# Shaping a minibinder for a ferredoxin subunit

Our target was the non-heme iron oxygenase ferredoxin subunit from a Leptospiraceae bacterium.

Target sequence: MSFIKVAKTSDVSENRMTCVNTRHGRIALTRIGDELFAFENTCTHDDGSLDGGEIQGETVSCPRHGALFNIRTGAVERMPATEPIEVFEVRVSGEDIEIKID

Starting binder: QPKIELISSKDGNFLFRDGNGNLYLFDDEEITYILKELDKSKEEVLDYLIKYSNMSEEIAEIFFEYFKENRDELEKLLKQ

Every structure here was modelled, and every verdict on binding is a prediction from those models, not a measurement.

## The binder's sheet and its neighbors

We began with p.Leu23Pro and p.Glu30Lys. Leu23, on the binder's third strand, packed against target Ala7, Asp11 and Val20 and made backbone hydrogen bonds with target Cys19 and Asn21. Glu30, in the first helix, rested on target Arg23. The variant was predicted to be a far worse binder than the running best, our starting design. No reliable pose emerged. Proline lacks the backbone NH used in strand pairing, a plausible cause, though lysine may also have been unwelcome near arginine.

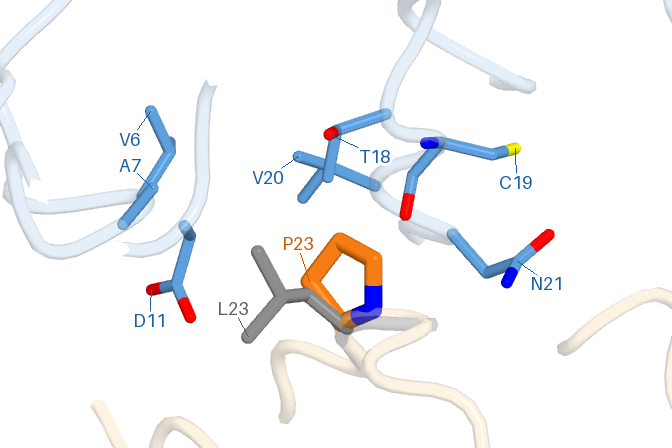
The p.Leu23Pro variant laid onto the earlier pose near target Cys19, Val20 and Asn21, with the old side chain gray, the new one orange and target residues blue. Each close-up shows one of several predicted models, with close polar atoms joined by dashes; the description keeps to bonds found in a majority of the models.

Next came p.Ser8Glu and p.Arg17Ala. Ser8, on the first strand, touched target Lys5, while Arg17, on the second, formed a salt bridge with target Asp11. This pair was worth a look because it sharply impaired predicted binding. Glu8 still touched the lysine, but Ala17 had no lasting contact, and binder Leu23 lost its backbone bond to target Cys19. Removing the salt bridge may have loosened the strand pairing.

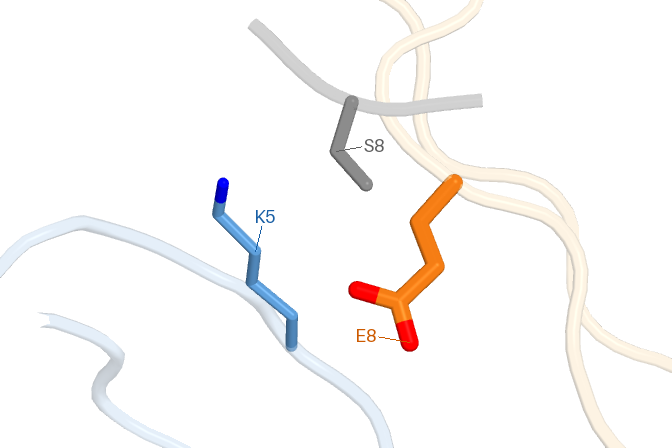
The p.Ser8Glu mutation beside target Lys5.

On the second strand, p.Asn13Asp and p.Leu15Met replaced an asparagine that grazed target Ile4 and a leucine that packed on target Lys5 and Val6. The model's output was greatly impaired binding. Asp13 only brushed target Lys5, and Met15 shifted to target Val20. Perhaps flexible methionine filled the leucine's place poorly.

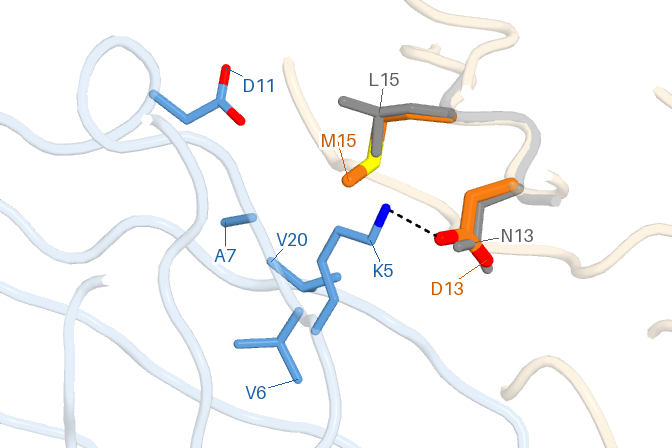
The p.Leu15Met and p.Asn13Asp mutations near target Lys5, Val6 and Val20, with the old binder laid onto the new pose.

Then p.Leu15Phe and p.Leu23Phe enlarged the leucines lying against target Lys5 and Val6, and against target Ala7, Asp11 and Val20, respectively. Together they were expected to lower affinity severely. The model could not place this binder with confidence, so crowding by the rings was only a guess.

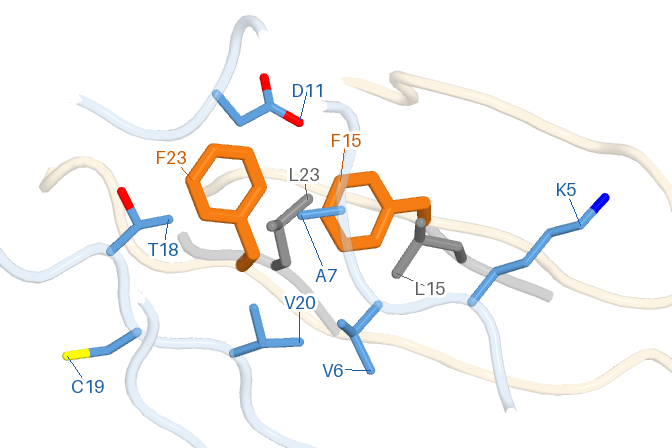
The p.Leu23Phe and p.Leu15Phe mutations near target Val6, Ala7 and Val20.

With p.Leu15Glu and p.Arg17Met, the leucine on target Lys5 and Val6 changed along with the arginine paired to target Asp11. The variant was modelled as a much worse binder than the running best. Met17 found no stable partner, and Glu15 sat near that same aspartate. An attraction had apparently been traded for a repulsion.

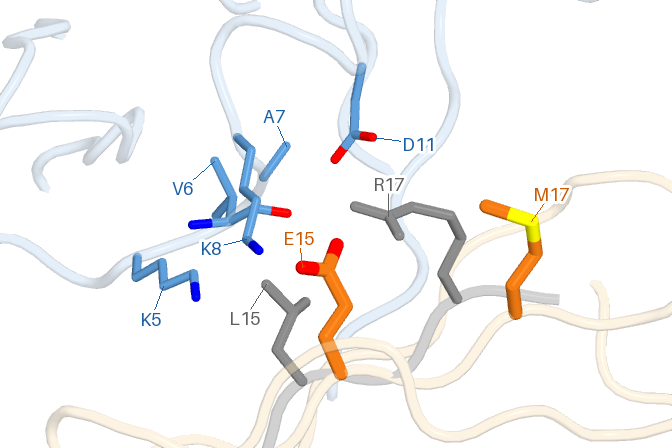
The p.Leu15Glu and p.Arg17Met mutations near target Lys5, Val6 and Asp11.

On the third strand we had p.Asn22Thr and p.Leu25Thr. Asn22 skimmed target Cys19 and Asn21; Leu25 packed on target Ile4 and Thr22 and paired its backbone with target Asn21. The interest here was that predicted binding fell. Thr22 of the binder settled against target Cys19, and Thr25 kept the backbone pairing but lost the packing. Threonine suits strands, yet it was probably too short and polar to replace this leucine.

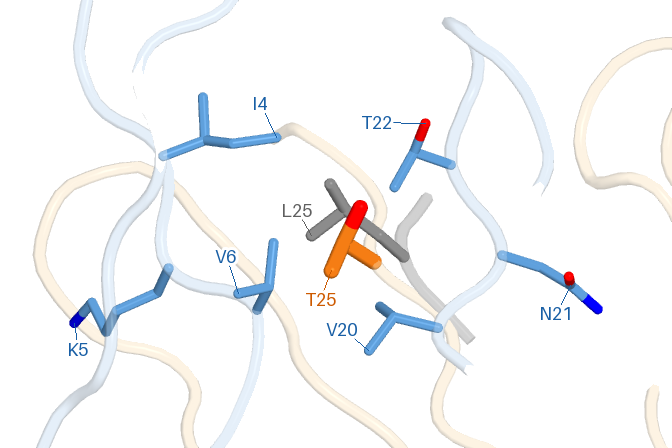
The p.Leu25Thr mutation near target Ile4, Asn21 and Thr22.

## The rim, the helices and the central leucines

The next variant carried p.Asn13His and p.Tyr52Asp. Asn13 just reached target Ile4, and Tyr52, in the second helix, lightly touched target Thr22 and Arg23. The model returned improved binding, and this became the running best, with both mutations carried forward. His13 now packed on the isoleucine, while Asp52 remained in only light contact. The ring's added surface may have helped, as may an acid near the arginine, but the two could not be separated.

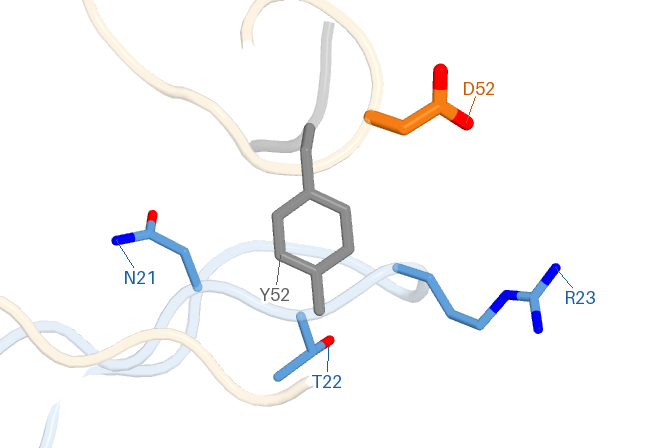
The p.Tyr52Asp mutation near target Asn21, Thr22 and Arg23.

On that background, p.Leu15Phe and p.Glu30Phe altered the leucine against target Lys5 and Val6 and the glutamate that had begun against target Arg23. Affinity was expected to drop steeply. Again there was no trustworthy pose. Both variants containing Phe15 had now behaved this way, suggesting that a ring fitted badly there.

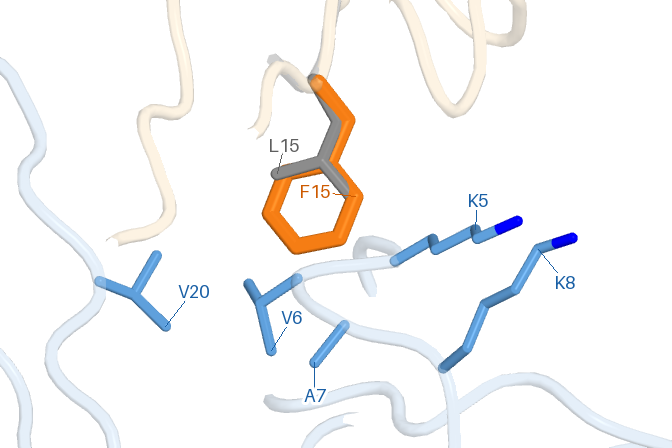
The p.Leu15Phe variant laid onto the earlier pose near target Lys5, Val6 and Val20.

Now take p.Leu23Tyr with p.Tyr48Phe. Leu23 lay on target Ala7, Asp11 and Val20, and Tyr48, in the second helix, grazed target Arg23. The variant was predicted to be about as good a binder as the running best, and was not kept. Tyr23 preserved the strand pairing, extended its packing to target Val6 and Thr18, and hydrogen-bonded to target Asp11 and the backbone of target Lys8. However, Phe48 made no steady contact, and binder Lys10 lost target Lys5 and Asp96. Gains and losses may have cancelled.

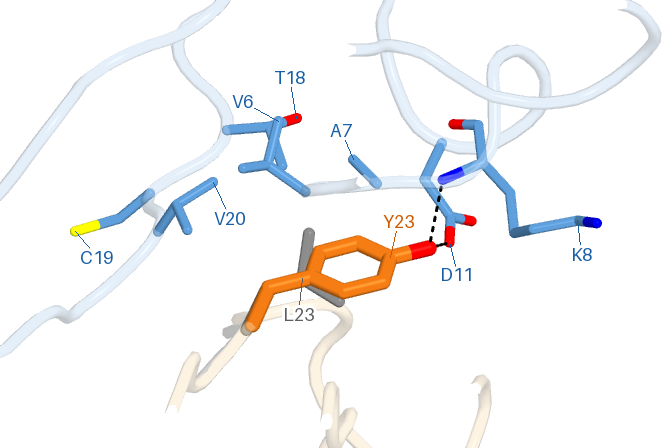
The p.Leu23Tyr mutation near target Lys8, Asp11, Thr18 and Val20.

Then came p.Lys10Tyr and p.His13Val. Lys10, on the first strand, touched target Lys5 and bridged to target Asp96, while His13 packed on target Ile4. What made this pair notable was a large fall in predicted binding. Tyr10 scarcely met the lysine, and Val13 had no regular contact. Losing both a charge pair and the ring's packing likely contributed.

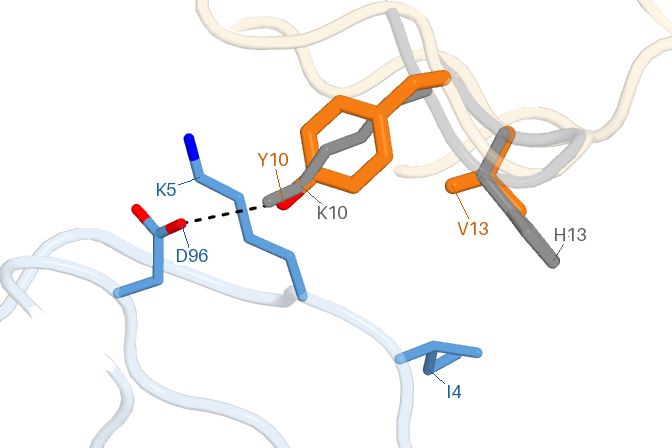
The p.Lys10Tyr and p.His13Val mutations near target Ile4, Lys5 and Asp96.

Back on the third strand, p.Leu23Phe and p.Asp27Pro changed the leucine over target Ala7, Asp11 and Val20 and an aspartate salt-bridged to target Arg23. The model reported impaired binding. Phe23 kept its backbone bonds and added target Thr18, so a ring could fit here. Pro27 merely packed on the arginine, which bridged to binder Glu30 instead, and binder Asn54 lost target Asn21 and Arg26. The proline may have disturbed this end of the interface, though it was never tested alone.

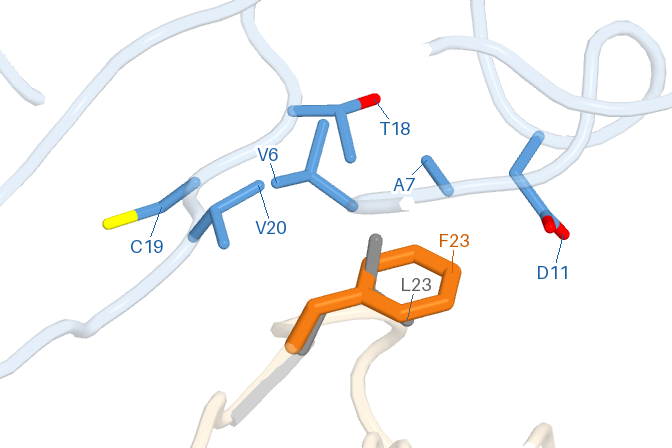
The p.Leu23Phe mutation near target Ala7, Asp11, Thr18 and Val20.

## Around the target's Lys5 and Arg23

Consider p.Lys10Glu with p.Ser53Phe. Lys10 paired with target Asp96 but also lay against target Lys5; Ser53, in the second helix, hardly touched target Asn21. These mutations were expected to raise affinity, and both entered the new running best. Glu10 formed a salt bridge with target Lys5, and Phe53 packed on target Thr22 and Arg23. That arginine now bridged to binder Asp52 in place of Asp27. Better charge matching and a larger packing surface were both plausible contributors.

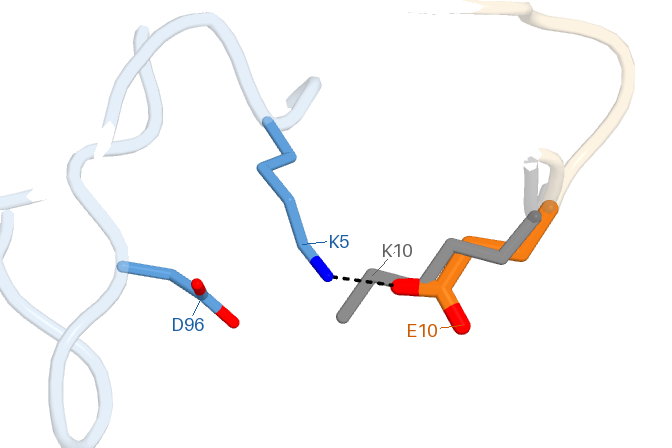
The p.Lys10Glu mutation near target Lys5 and Asp96.

Within that helix, p.Tyr48Glu and p.Phe53Leu replaced a tyrosine at the fringe of target Arg23 and the ring covering target Thr22 and Arg23. The variant was modelled as roughly equal to the running best, which stayed in place. Glu48 made no consistent contact, Leu53 held only the threonine, and the arginine's salt bridge moved from binder Asp52 back to Asp27. This region seemed to accept more than one arrangement.

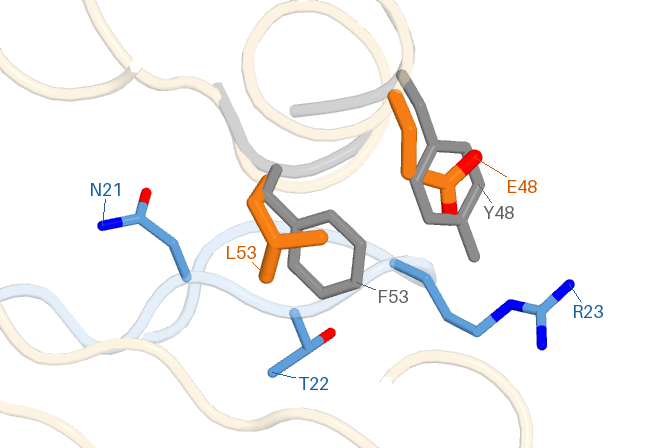
The p.Phe53Leu and p.Tyr48Glu mutations near target Thr22 and Arg23.

Next, p.Arg17Glu and p.Asp52Tyr changed the salt-bridge partners of target Asp11 and Arg23, respectively. The pair deserved attention because it weakened predicted binding. Glu17 put a negative charge beside the aspartate, and Tyr52 packed on the arginine with no charge to offer. Poorer electrostatics at both sites was the likely explanation.

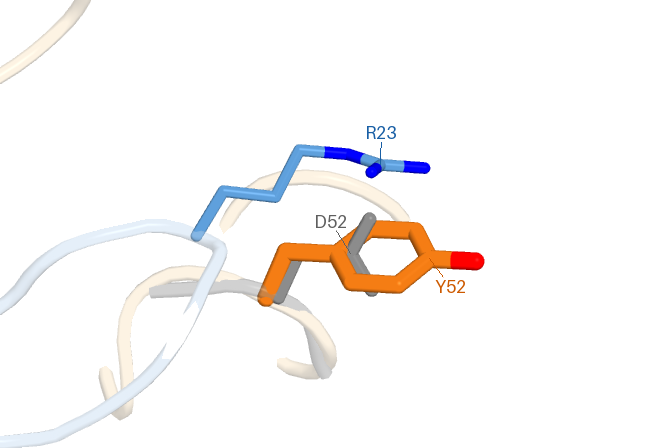
The p.Asp52Tyr mutation beside target Arg23.

## The strands facing Ile4 through Asp11

With p.Arg17Phe and p.Leu25Met, we changed the arginine bridging to target Asp11 and the leucine on target Ile4 and Thr22. The computed result was heavily impaired binding. Met25 retained the leucine's contacts, but Phe17 had no steady partner, and binder Ser8 and Leu15 no longer packed on target Lys5. That pointed more toward the missing arginine than toward the methionine.

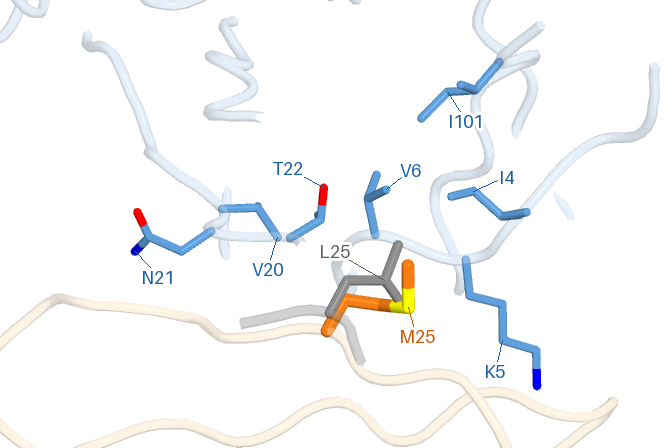
The p.Leu25Met mutation near target Ile4, Asn21 and Thr22.

Then p.Glu10Leu and p.Arg17Ser replaced the charges paired with target Lys5 and Asp11. They were expected to lower affinity. Neither new side chain stayed in touch with the target, presumably because neither could complement those charges. The contacts did not explain why this decline was milder than in some other variants lacking Arg17.

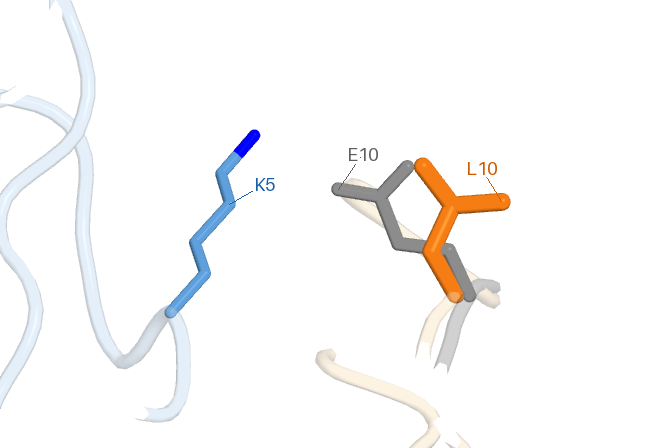
The p.Glu10Leu mutation beside target Lys5.

Another variant combined p.Ser8Ala and p.Leu15Lys. Ser8 by now hydrogen-bonded to target Lys5, and Leu15 packed on target Lys5 and Val6. It was predicted to be a far worse binder than the running best. Ala8 lost contact, and Lys15 exchanged its packing for a salt bridge with target Asp11. Binder Ile7 also lost target Lys8, and binder Leu23 lost target Ala7 and Asp11. A new charge pair apparently could not repay so much lost contact.

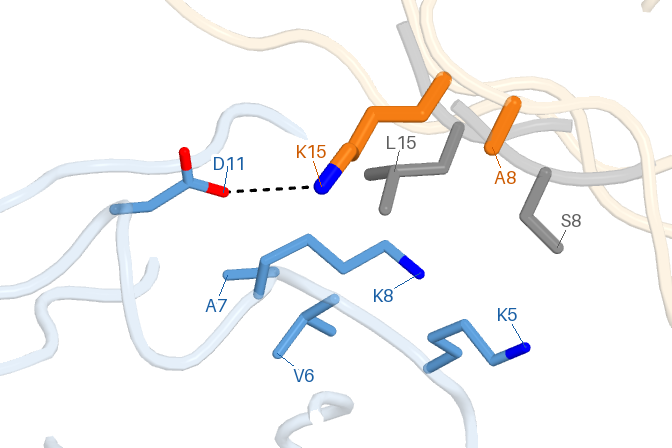
The p.Leu15Lys and p.Ser8Ala mutations near target Lys5, Val6 and Asp11.

## The whole interface

The best design overall carried p.Lys10Glu, p.Asn13His, p.Tyr52Asp and p.Ser53Phe. It was predicted to bind better than the start, with a confidently modelled interface.

Final binder: QPKIELISSEDGHFLFRDGNGNLYLFDDEEITYILKELDKSKEEVLDYLIKDFNMSEEIAEIFFEYFKENRDELEKLLKQ

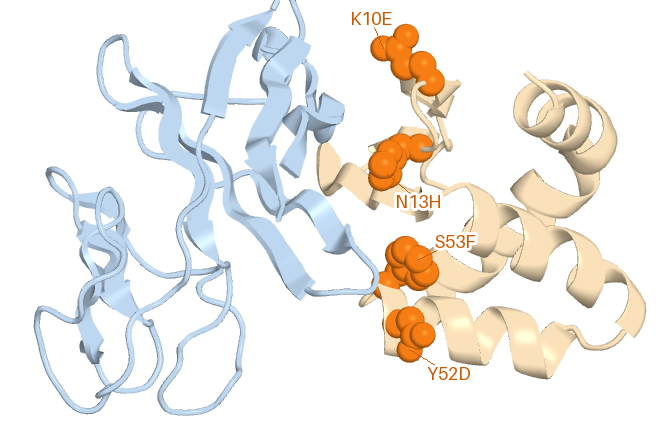
The final complex, with the target pale blue, the binder pale orange and side chains that differ from the start as orange spheres.

So what did this target want? Mutations came in pairs, so each preference was an inference. The predictions favored a binder strand paired with target Cys19 and Asn21 through positions 23 and 25, free of proline. Position 25 suited a long nonpolar side chain against target Ile4 and Thr22, and position 23 took leucine or tyrosine. Position 15 favored leucine on target Lys5 and Val6: every variant replacing it fared far worse in the models.

Around that core, the predictions favored Arg17 facing target Asp11, Glu10 and Ser8 meeting target Lys5, and His13 on target Ile4. They also favored an acid at position 52 or 27 for target Arg23, and phenylalanine or leucine at position 53 against target Thr22. The things to avoid were removing Arg17, placing an acid beside target Asp11, and giving up the central leucines' packing for a polar or charged side chain.